The target is a toxin-antitoxin system antitoxin subunit from Pseudomonadota.

Target sequence: MKETTVEIIKICDRHADRLSWAMTQLQKHIPFTGQTLKQINDVELAILDQFSTRFAKLQDLMGAKLFPAVLEITKEPGELKAFIDKLYRLEKIGAIASADDWLLMREARNTFSHDYPDDQELQAAMLNKLYQLATQLLAVLSGIKIFITPYFK

Starting nanobody binder, numbered sequentially along the chain: DVQLVESGGGLVQAGGSLRLSCAASGFTISNDEIYWGRQAPGKGREWVSGINKHGGAIAYASSVKGRFTISRDNAKNTLYLQMNNLKPEDTALYYCAKLEIEGNSLYVYWGQGTQVTVSS

The two are predicted to dock like this:
Amino acid sequence: MKETTVEIIKICDRHADRLSWAMTQLQKHIPFTGQTLKQINDVELAILDQFSTRFAKLQDLMGAKLFPAVLEITKEPGELKAFIDKLYRLEKIGAIASADDWLLMREARNTFSHDYPDDQELQAAMLNKLYQLATQLLAVLSGIKIFITPYFK
Amino acid sequence: DVQLVESGGGLVQAGGSLRLSCAASGFTISNDEIYWGRQAPGKGREWVSGINKHGGAIAYASSVKGRFTISRDNAKNTLYLQMNNLKPEDTALYYCAKLEIEGNSLYVYWGQGTQVTVSS
Repeated sequence: MKETTVEIIKICDRHADRLSWAMTQLQKHIPFTGQTLKQINDVELAILDQFSTRFAKLQDLMGAKLFPAVLEITKEPGELKAFIDKLYRLEKIGAIASADDWLLMREARNTFSHDYPDDQELQAAMLNKLYQLATQLLAVLSGIKIFITPYFK
Repeated sequence: DVQLVESGGGLVQAGGSLRLSCAASGFTISNDEIYWGRQAPGKGREWVSGINKHGGAIAYASSVKGRFTISRDNAKNTLYLQMNNLKPEDTALYYCAKLEIEGNSLYVYWGQGTQVTVSS
């Protein structure tokens, strides 16, 4: 169980590494406007795709595998079937700061990834929000890594 | 030999400021994940702020956001925490930490910590 948690963290760290790299490349454009978004070149567009893809992959892996693994390693009683119940238990024990903030991050990511707006100003605003939330996503991962250290040598 | 040495703690009145330093040796801080954490009396460790190794994500715990500022000086291999508008609830032992994954184990290297005490 502890070994499985470390394996999940290694994959999370790879996504976080690529997400963080993409953020450094995009920083010069933040905040995006409709105009600046229209003017990005093909390389910058590829970096933007890396950013959004890695955000989604990291958040999905954390929710699907890391969060359940944390509950298991901390020996939380009973099996929690609903994802929302797992989130609130993680908040209660201090593993994450806010279950509601996690859900807002997921909603923002889903809107950007699946409902690409035709309005470039709206698209820029959504991207700026997602960039801001990426910092919080990385902080949740870092916080969990620190939270679980007492369960390792 | 990984070493982390914190300094800059002390006694300060509420509303005051302190600047903490974490001098690192045995590794290069720009190549690793390094964090400020704190431990208040009778509580577990709380993550305060971190810079990832790519420098693109600076993050803060909600309890300190807007009051604390993390920074690093790569030439001096030193991490800093500027703490402004200090409150009694900020009283804690402040430490920097380096996380390392080796094989299937997670290791944490901690400094000794520097005490911050905020009086009313």

All structures and binding outcomes are computed predictions, untested by experiment.

## Mutant 1: I58L, G103D and L106V

After I58L, G103D and L106V, the modelled interface is plausibly more stable than that of the starting design. In CDR2, Leu58 rests against target Leu138, whereas isoleucine only grazes target Thr135, and neighbouring binder Ala59 gains a backbone-to-backbone hydrogen bond with that threonine. In CDR3, Asp103 replaces glycine's backbone hydrogen bond to target Lys10 with a salt bridge. The shorter Val106 gives up target Ile148 but keeps Thr149 and Phe152. No single swap can be credited, and all three carry forward in the incumbent, the best design so far.

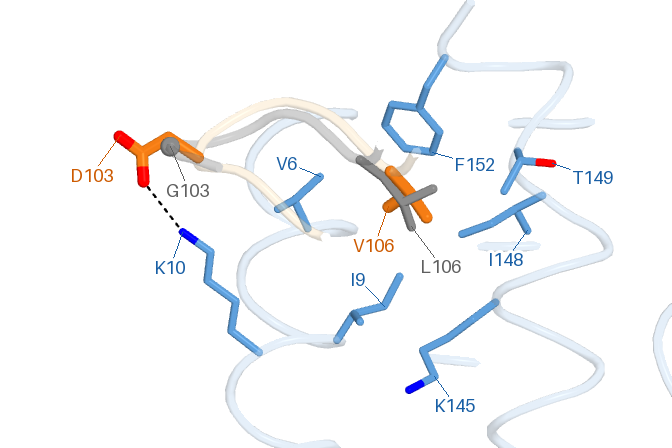
L106V and G103D are shown near target Lys10, Ile148, Thr149 and Phe152, with old side chains gray, new ones orange and target residues blue. Dashes in these pictures mark polar contacts in a single prediction; the text goes by what most predictions agree on, which may be fewer bonds.

## Mutant 2: S105L

With S105L, the binder is expected to bind less tightly than the incumbent. The CDR3 serine only brushes target Val6 and Phe152, while leucine lies against target Lys153. However, the salt bridges from binder Lys53 to target Asp17 and from binder Asp103 to target Lys10 disappear, which probably outweighs the added packing.

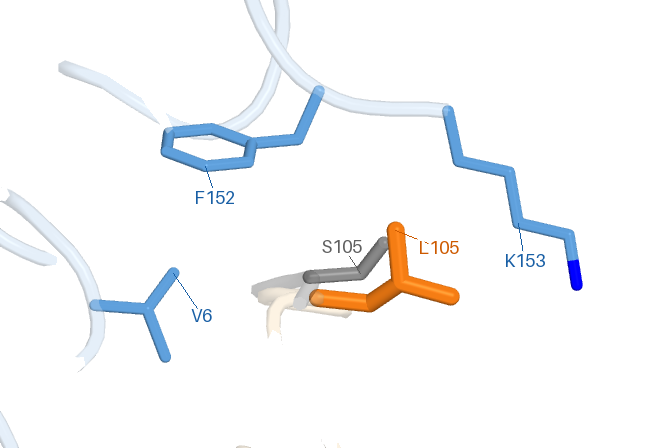
S105L is shown with target Val6, Phe152 and Lys153.

## Mutant 3: A59Q

The A59Q mutant is predicted to bind about as well as the incumbent. In CDR2, alanine sits against target Thr135 and Gln136 and shares a backbone hydrogen bond with the former. Glutamine instead contacts target Leu138 and hydrogen-bonds to target Ser142. Binder Ala57 picks up target Met23, while binder Leu58 loses target Leu138. Gains and losses appear to cancel, and Ala59 stays.

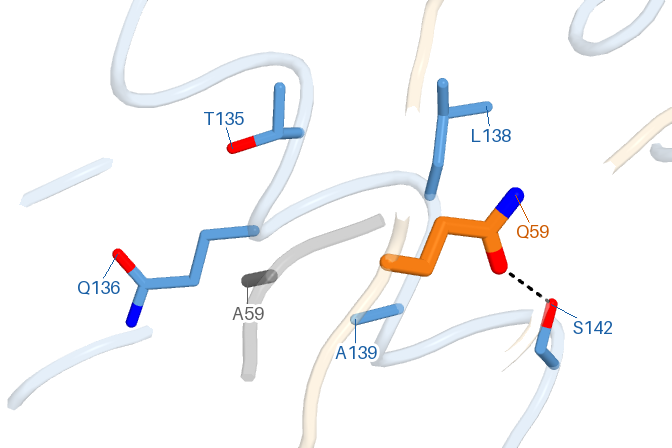
A59Q is shown with target Thr135, Gln136, Leu138 and Ser142.

## Mutant 4: V108N

Mutant V108N behaves in the model as a severely compromised binder. Asparagine retains the CDR3 valine's contact with target Thr149 and adds a hydrogen bond to it. Over in CDR2, binder Leu58 loses target Leu138, and binder Ala59 loses its backbone bond to target Thr135 and its contact with Gln136. The new hydrogen bond may not repay these losses or the cost of partly burying a polar amide, and Val108 is retained.

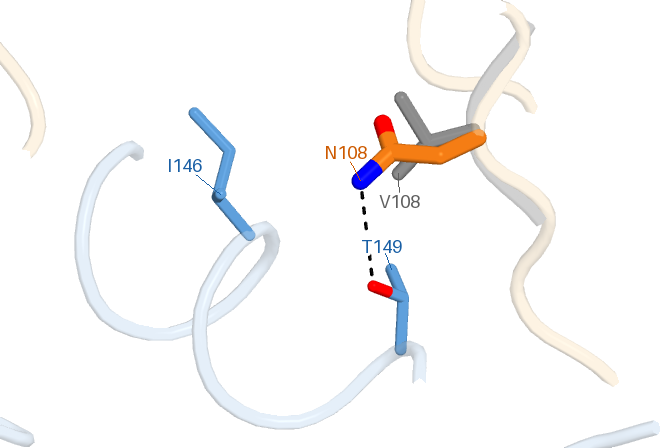
V108N is shown with target Ile146 and Thr149.

## Mutant 5: L58H, D103M and Y107N

In silico, L58H, D103M and Y107N together should sharply lower affinity. His58 loses leucine's packing against target Leu138, and uncharged Met103 cannot form the salt bridge to target Lys10. In CDR3, Asn107 lacks even tyrosine's faint contact with target Thr149 and Lys153. Contacts also shift elsewhere, with binder Ala59 exchanging target Thr135 for Ala139. This mutant alone cannot apportion the damage, and the incumbent stands.

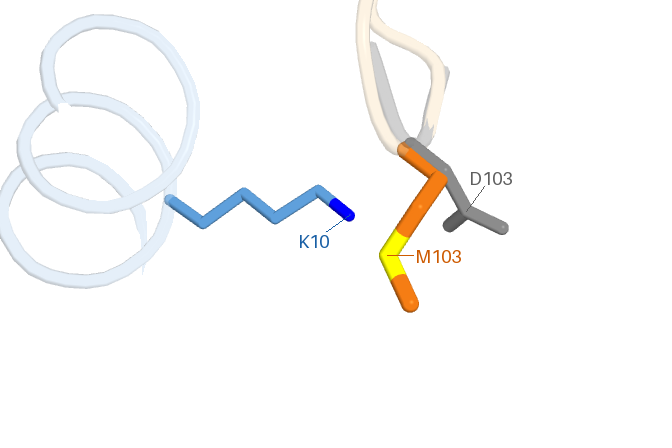
D103M is shown with target Lys10.

## Mutant 6: L58H

L58H alone, compared with the incumbent, is predicted to reduce affinity greatly. Histidine leaves target Leu138 and only skims Thr135. Binder Ala59 loses its backbone bond to target Thr135, and binder His54 its bond to the backbone of target Asp17, although binder Asp103 gains a backbone hydrogen bond to target Lys10. This swap is thus sufficient for a large loss, perhaps because a polar ring suits the hydrophobic patch poorly and unsettles CDR2. Leu58 is kept.

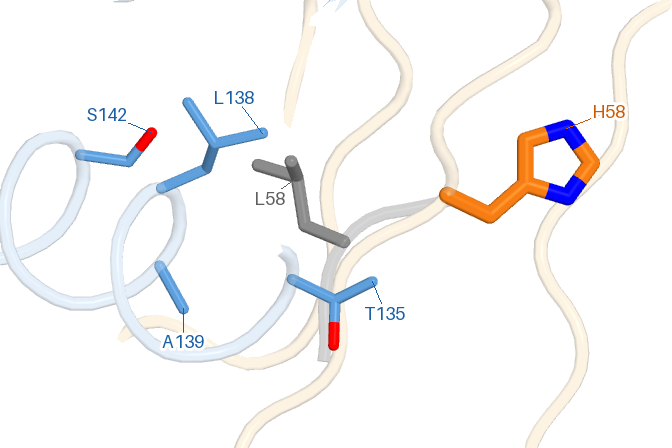
L58H is shown with target Thr135, Leu138, Ala139 and Ser142.

## Mutant 7: Y35Q

The predicted interface after Y35Q is plausibly less stable than the incumbent's. Tyr35 in CDR1 covers target Ser142 and Ile146, whereas glutamine reaches only Ile146. The broad aromatic ring probably fits this stretch of helix better than a flexible amide does, and the swap is dropped.

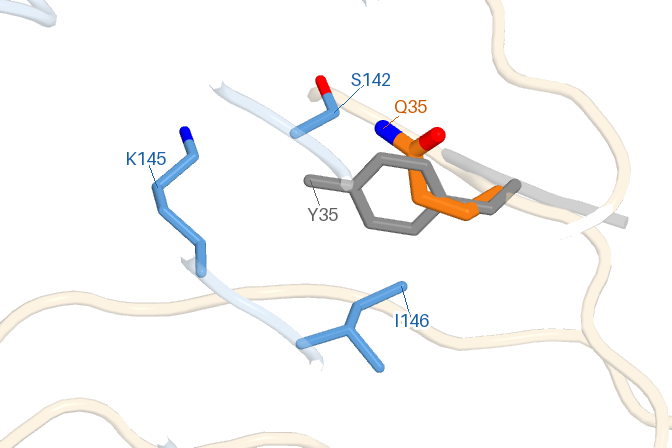
Y35Q is shown with target Ser142, Lys145 and Ile146.

## Mutant 8: V108Y

With V108Y, the binder is expected to bind less tightly than the incumbent. Tyrosine keeps valine's contact with target Thr149 and extends to Ile146, but binder Leu99 loses its own contact with that isoleucine. The ring may simply displace a useful neighbour. Together with V108N, this suggests a preference for a compact, nonpolar side chain, and valine stays.

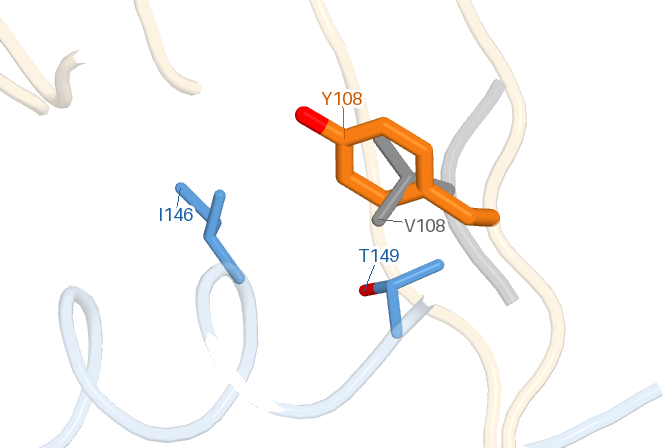
V108Y is shown with target Ile146 and Thr149.

## Mutant 9: H54L, E102Q and V106T

The mutant carrying H54L, E102Q and V106T is predicted to bind far less tightly than the incumbent. It cannot be placed reliably on the target, so its contacts are unknown. In the incumbent, His54 of CDR2 hydrogen-bonds to the side chain and backbone of target Asp17 and lies against Ser20 and Trp21. In CDR3, Glu102 hardly engages the target, and Val106 meets target Thr149 and Phe152. Leucine's inability to make histidine's side-chain hydrogen bonds is one possible cause, but no swap is isolated, and none is kept.

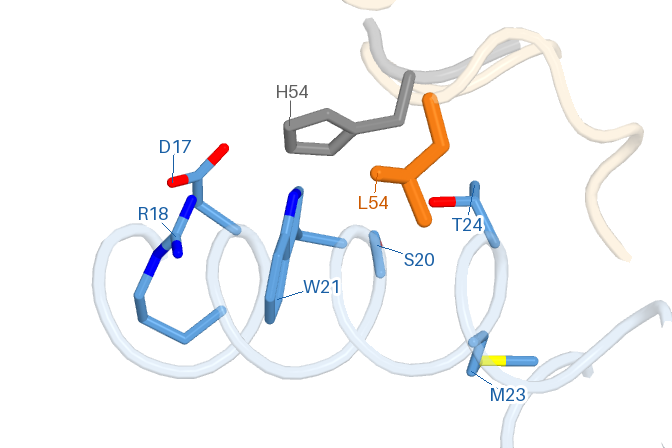
H54L is shown with target Asp17, Ser20 and Trp21, with the mutant laid onto the earlier design's pose.

## Mutant 10: V106I

Mutant V106I is modelled as a binder roughly equivalent to the incumbent. Isoleucine preserves valine's contacts with target Thr149 and Phe152 and adds Lys145 and Ile148. Either branched hydrophobic residue seems to fit, though the contacts do not explain why the wider reach brings no gain. Val106 remains.

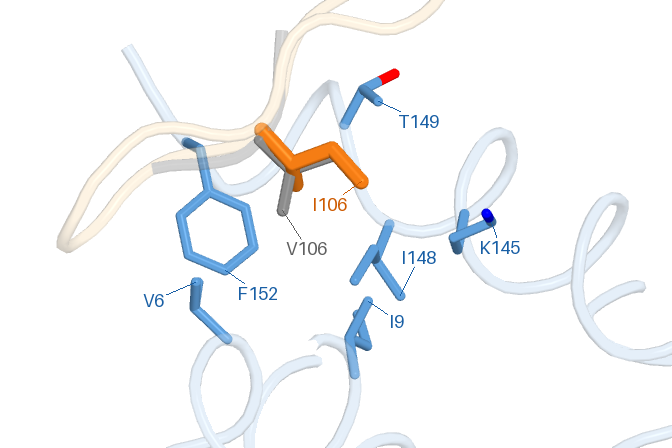
V106I is shown with target Lys145, Ile148, Thr149 and Phe152.

## Mutant 11: K53L

In silico, K53L should lower affinity relative to the incumbent. Lys53 in CDR2 forms a salt bridge with target Asp17, which leucine scarcely reaches. Losing the positive partner for this carboxylate is the likely cause, and lysine is retained.

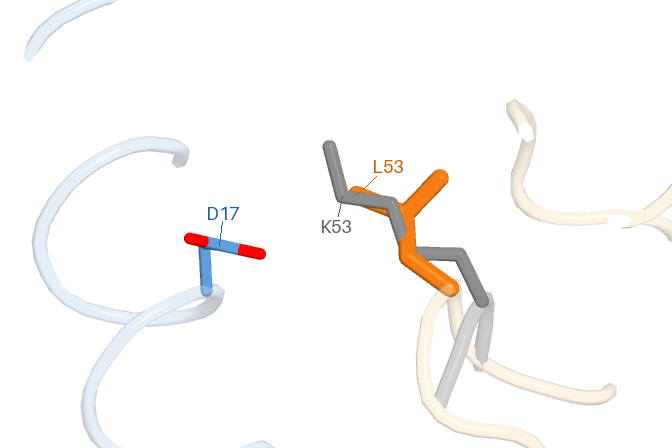
K53L is shown with target Asp17.

## Mutant 12: N52T

N52T, compared with the incumbent, is predicted to enhance affinity. The incumbent's CDR2 asparagine makes only glancing contact with target Ser20, whereas threonine settles against it. A short, branched side chain may fit more closely beside this small helix residue. The mutant becomes the incumbent.

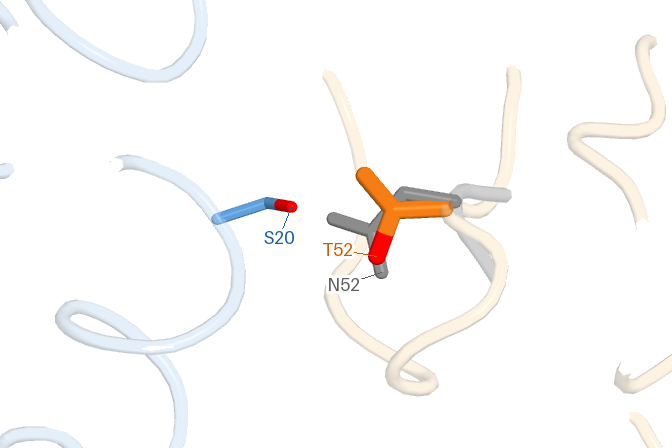
N52T is shown with target Ser20.

## Mutant 13: Y107T

The computed interface after Y107T is plausibly as stable as before. In the current incumbent, Tyr107 leans on target Lys153, while threonine only brushes target Thr149. The ring's contact with the target's terminal residue therefore seems to contribute little. The swap is not adopted.

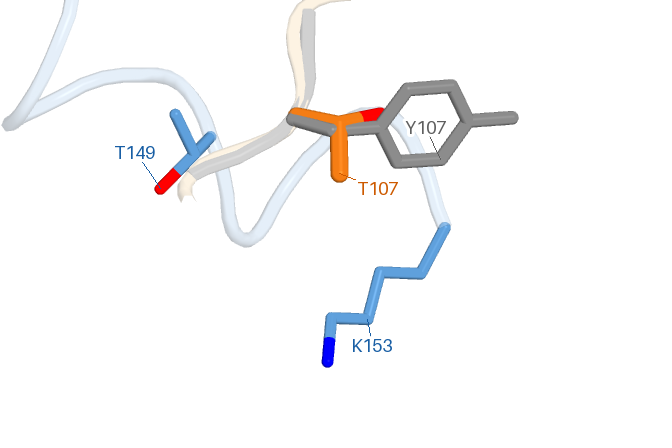
Y107T is shown with target Thr149 and Lys153.

## Mutant 14: N104D

With N104D, the binder is expected to bind about as tightly as the incumbent. The CDR3 asparagine is in marginal contact with target Glu3, Val6 and Phe152, and aspartate similarly grazes the latter two. The added charge finds no partner and probably matters little at so loosely engaged a position. Asn104 stays.

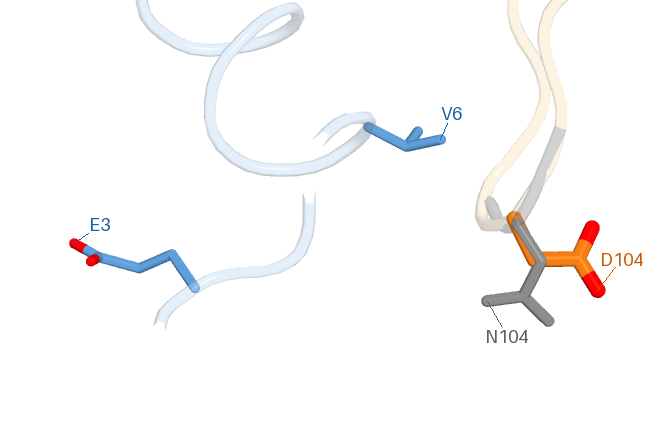
N104D is shown with target Glu3 and Val6.

## Mutant 15: G56I

The G56I mutant is predicted to bind more tightly than the incumbent. Glycine in CDR2 hardly meets target Thr24, whereas isoleucine packs against both Met23 and Thr24. Nearby, binder Thr52 gains a hydrogen bond to target Ser20, and binder His54 adds packing against target Asp17. The hydrophobic side chain appears to fill unused space and may help seat the loop. The swap is carried forward.

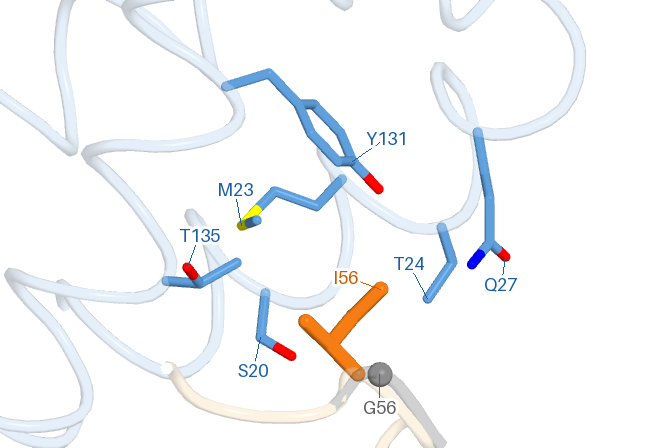
G56I is shown with target Ser20, Met23, Thr24 and Gln27.

## Final design and target preferences

The best design combines N52T, G56I, I58L, G103D and L106V. Its interface is modelled with confidence, and it is predicted to be a far better binder than the starting design.

Final sequence: DVQLVESGGGLVQAGGSLRLSCAASGFTISNDEIYWGRQAPGKGREWVSGITKHGIALAYASSVKGRFTISRDNAKNTLYLQMNNLKPEDTALYYCAKLEIEDNSVYVYWGQGTQVTVSS

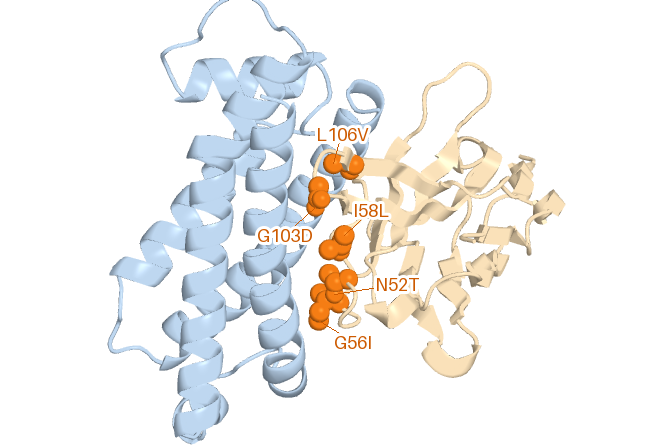
The whole final complex is shown with the target pale blue, the binder pale orange and the side chains that differ from the start as orange spheres.

The predictions favor a CDR2 that combines polar pairing with aliphatic packing. Binder Lys53 and His54 offer a positive charge and hydrogen bonds to target Asp17, while the small, hydroxyl-bearing Thr52 fits target Ser20. Aliphatic side chains at binder positions 56 and 58 cover the target surfaces around Met23 and Leu138, respectively, and the backbone of binder Ala59 bonds to target Thr135.

Outside CDR2, they favor an aromatic residue at binder position 35 over target Ser142 and Ile146, valine or isoleucine at 106 against target Thr149 and Phe152, and a compact nonpolar residue at 108. Acidic binder residues Glu33 and Asp103 pair with target Lys145 and Lys10, respectively, although neither is tested alone. Binder positions 59, 104 and 107 tolerate the single swaps tried, without benefit.

In the binder, the predictions argue against histidine at 58, glutamine at 35, leucine at 105, a polar or bulky residue at 108, and removal of the charge at 53. Added contacts look most useful when the existing salt bridges and packing stay intact.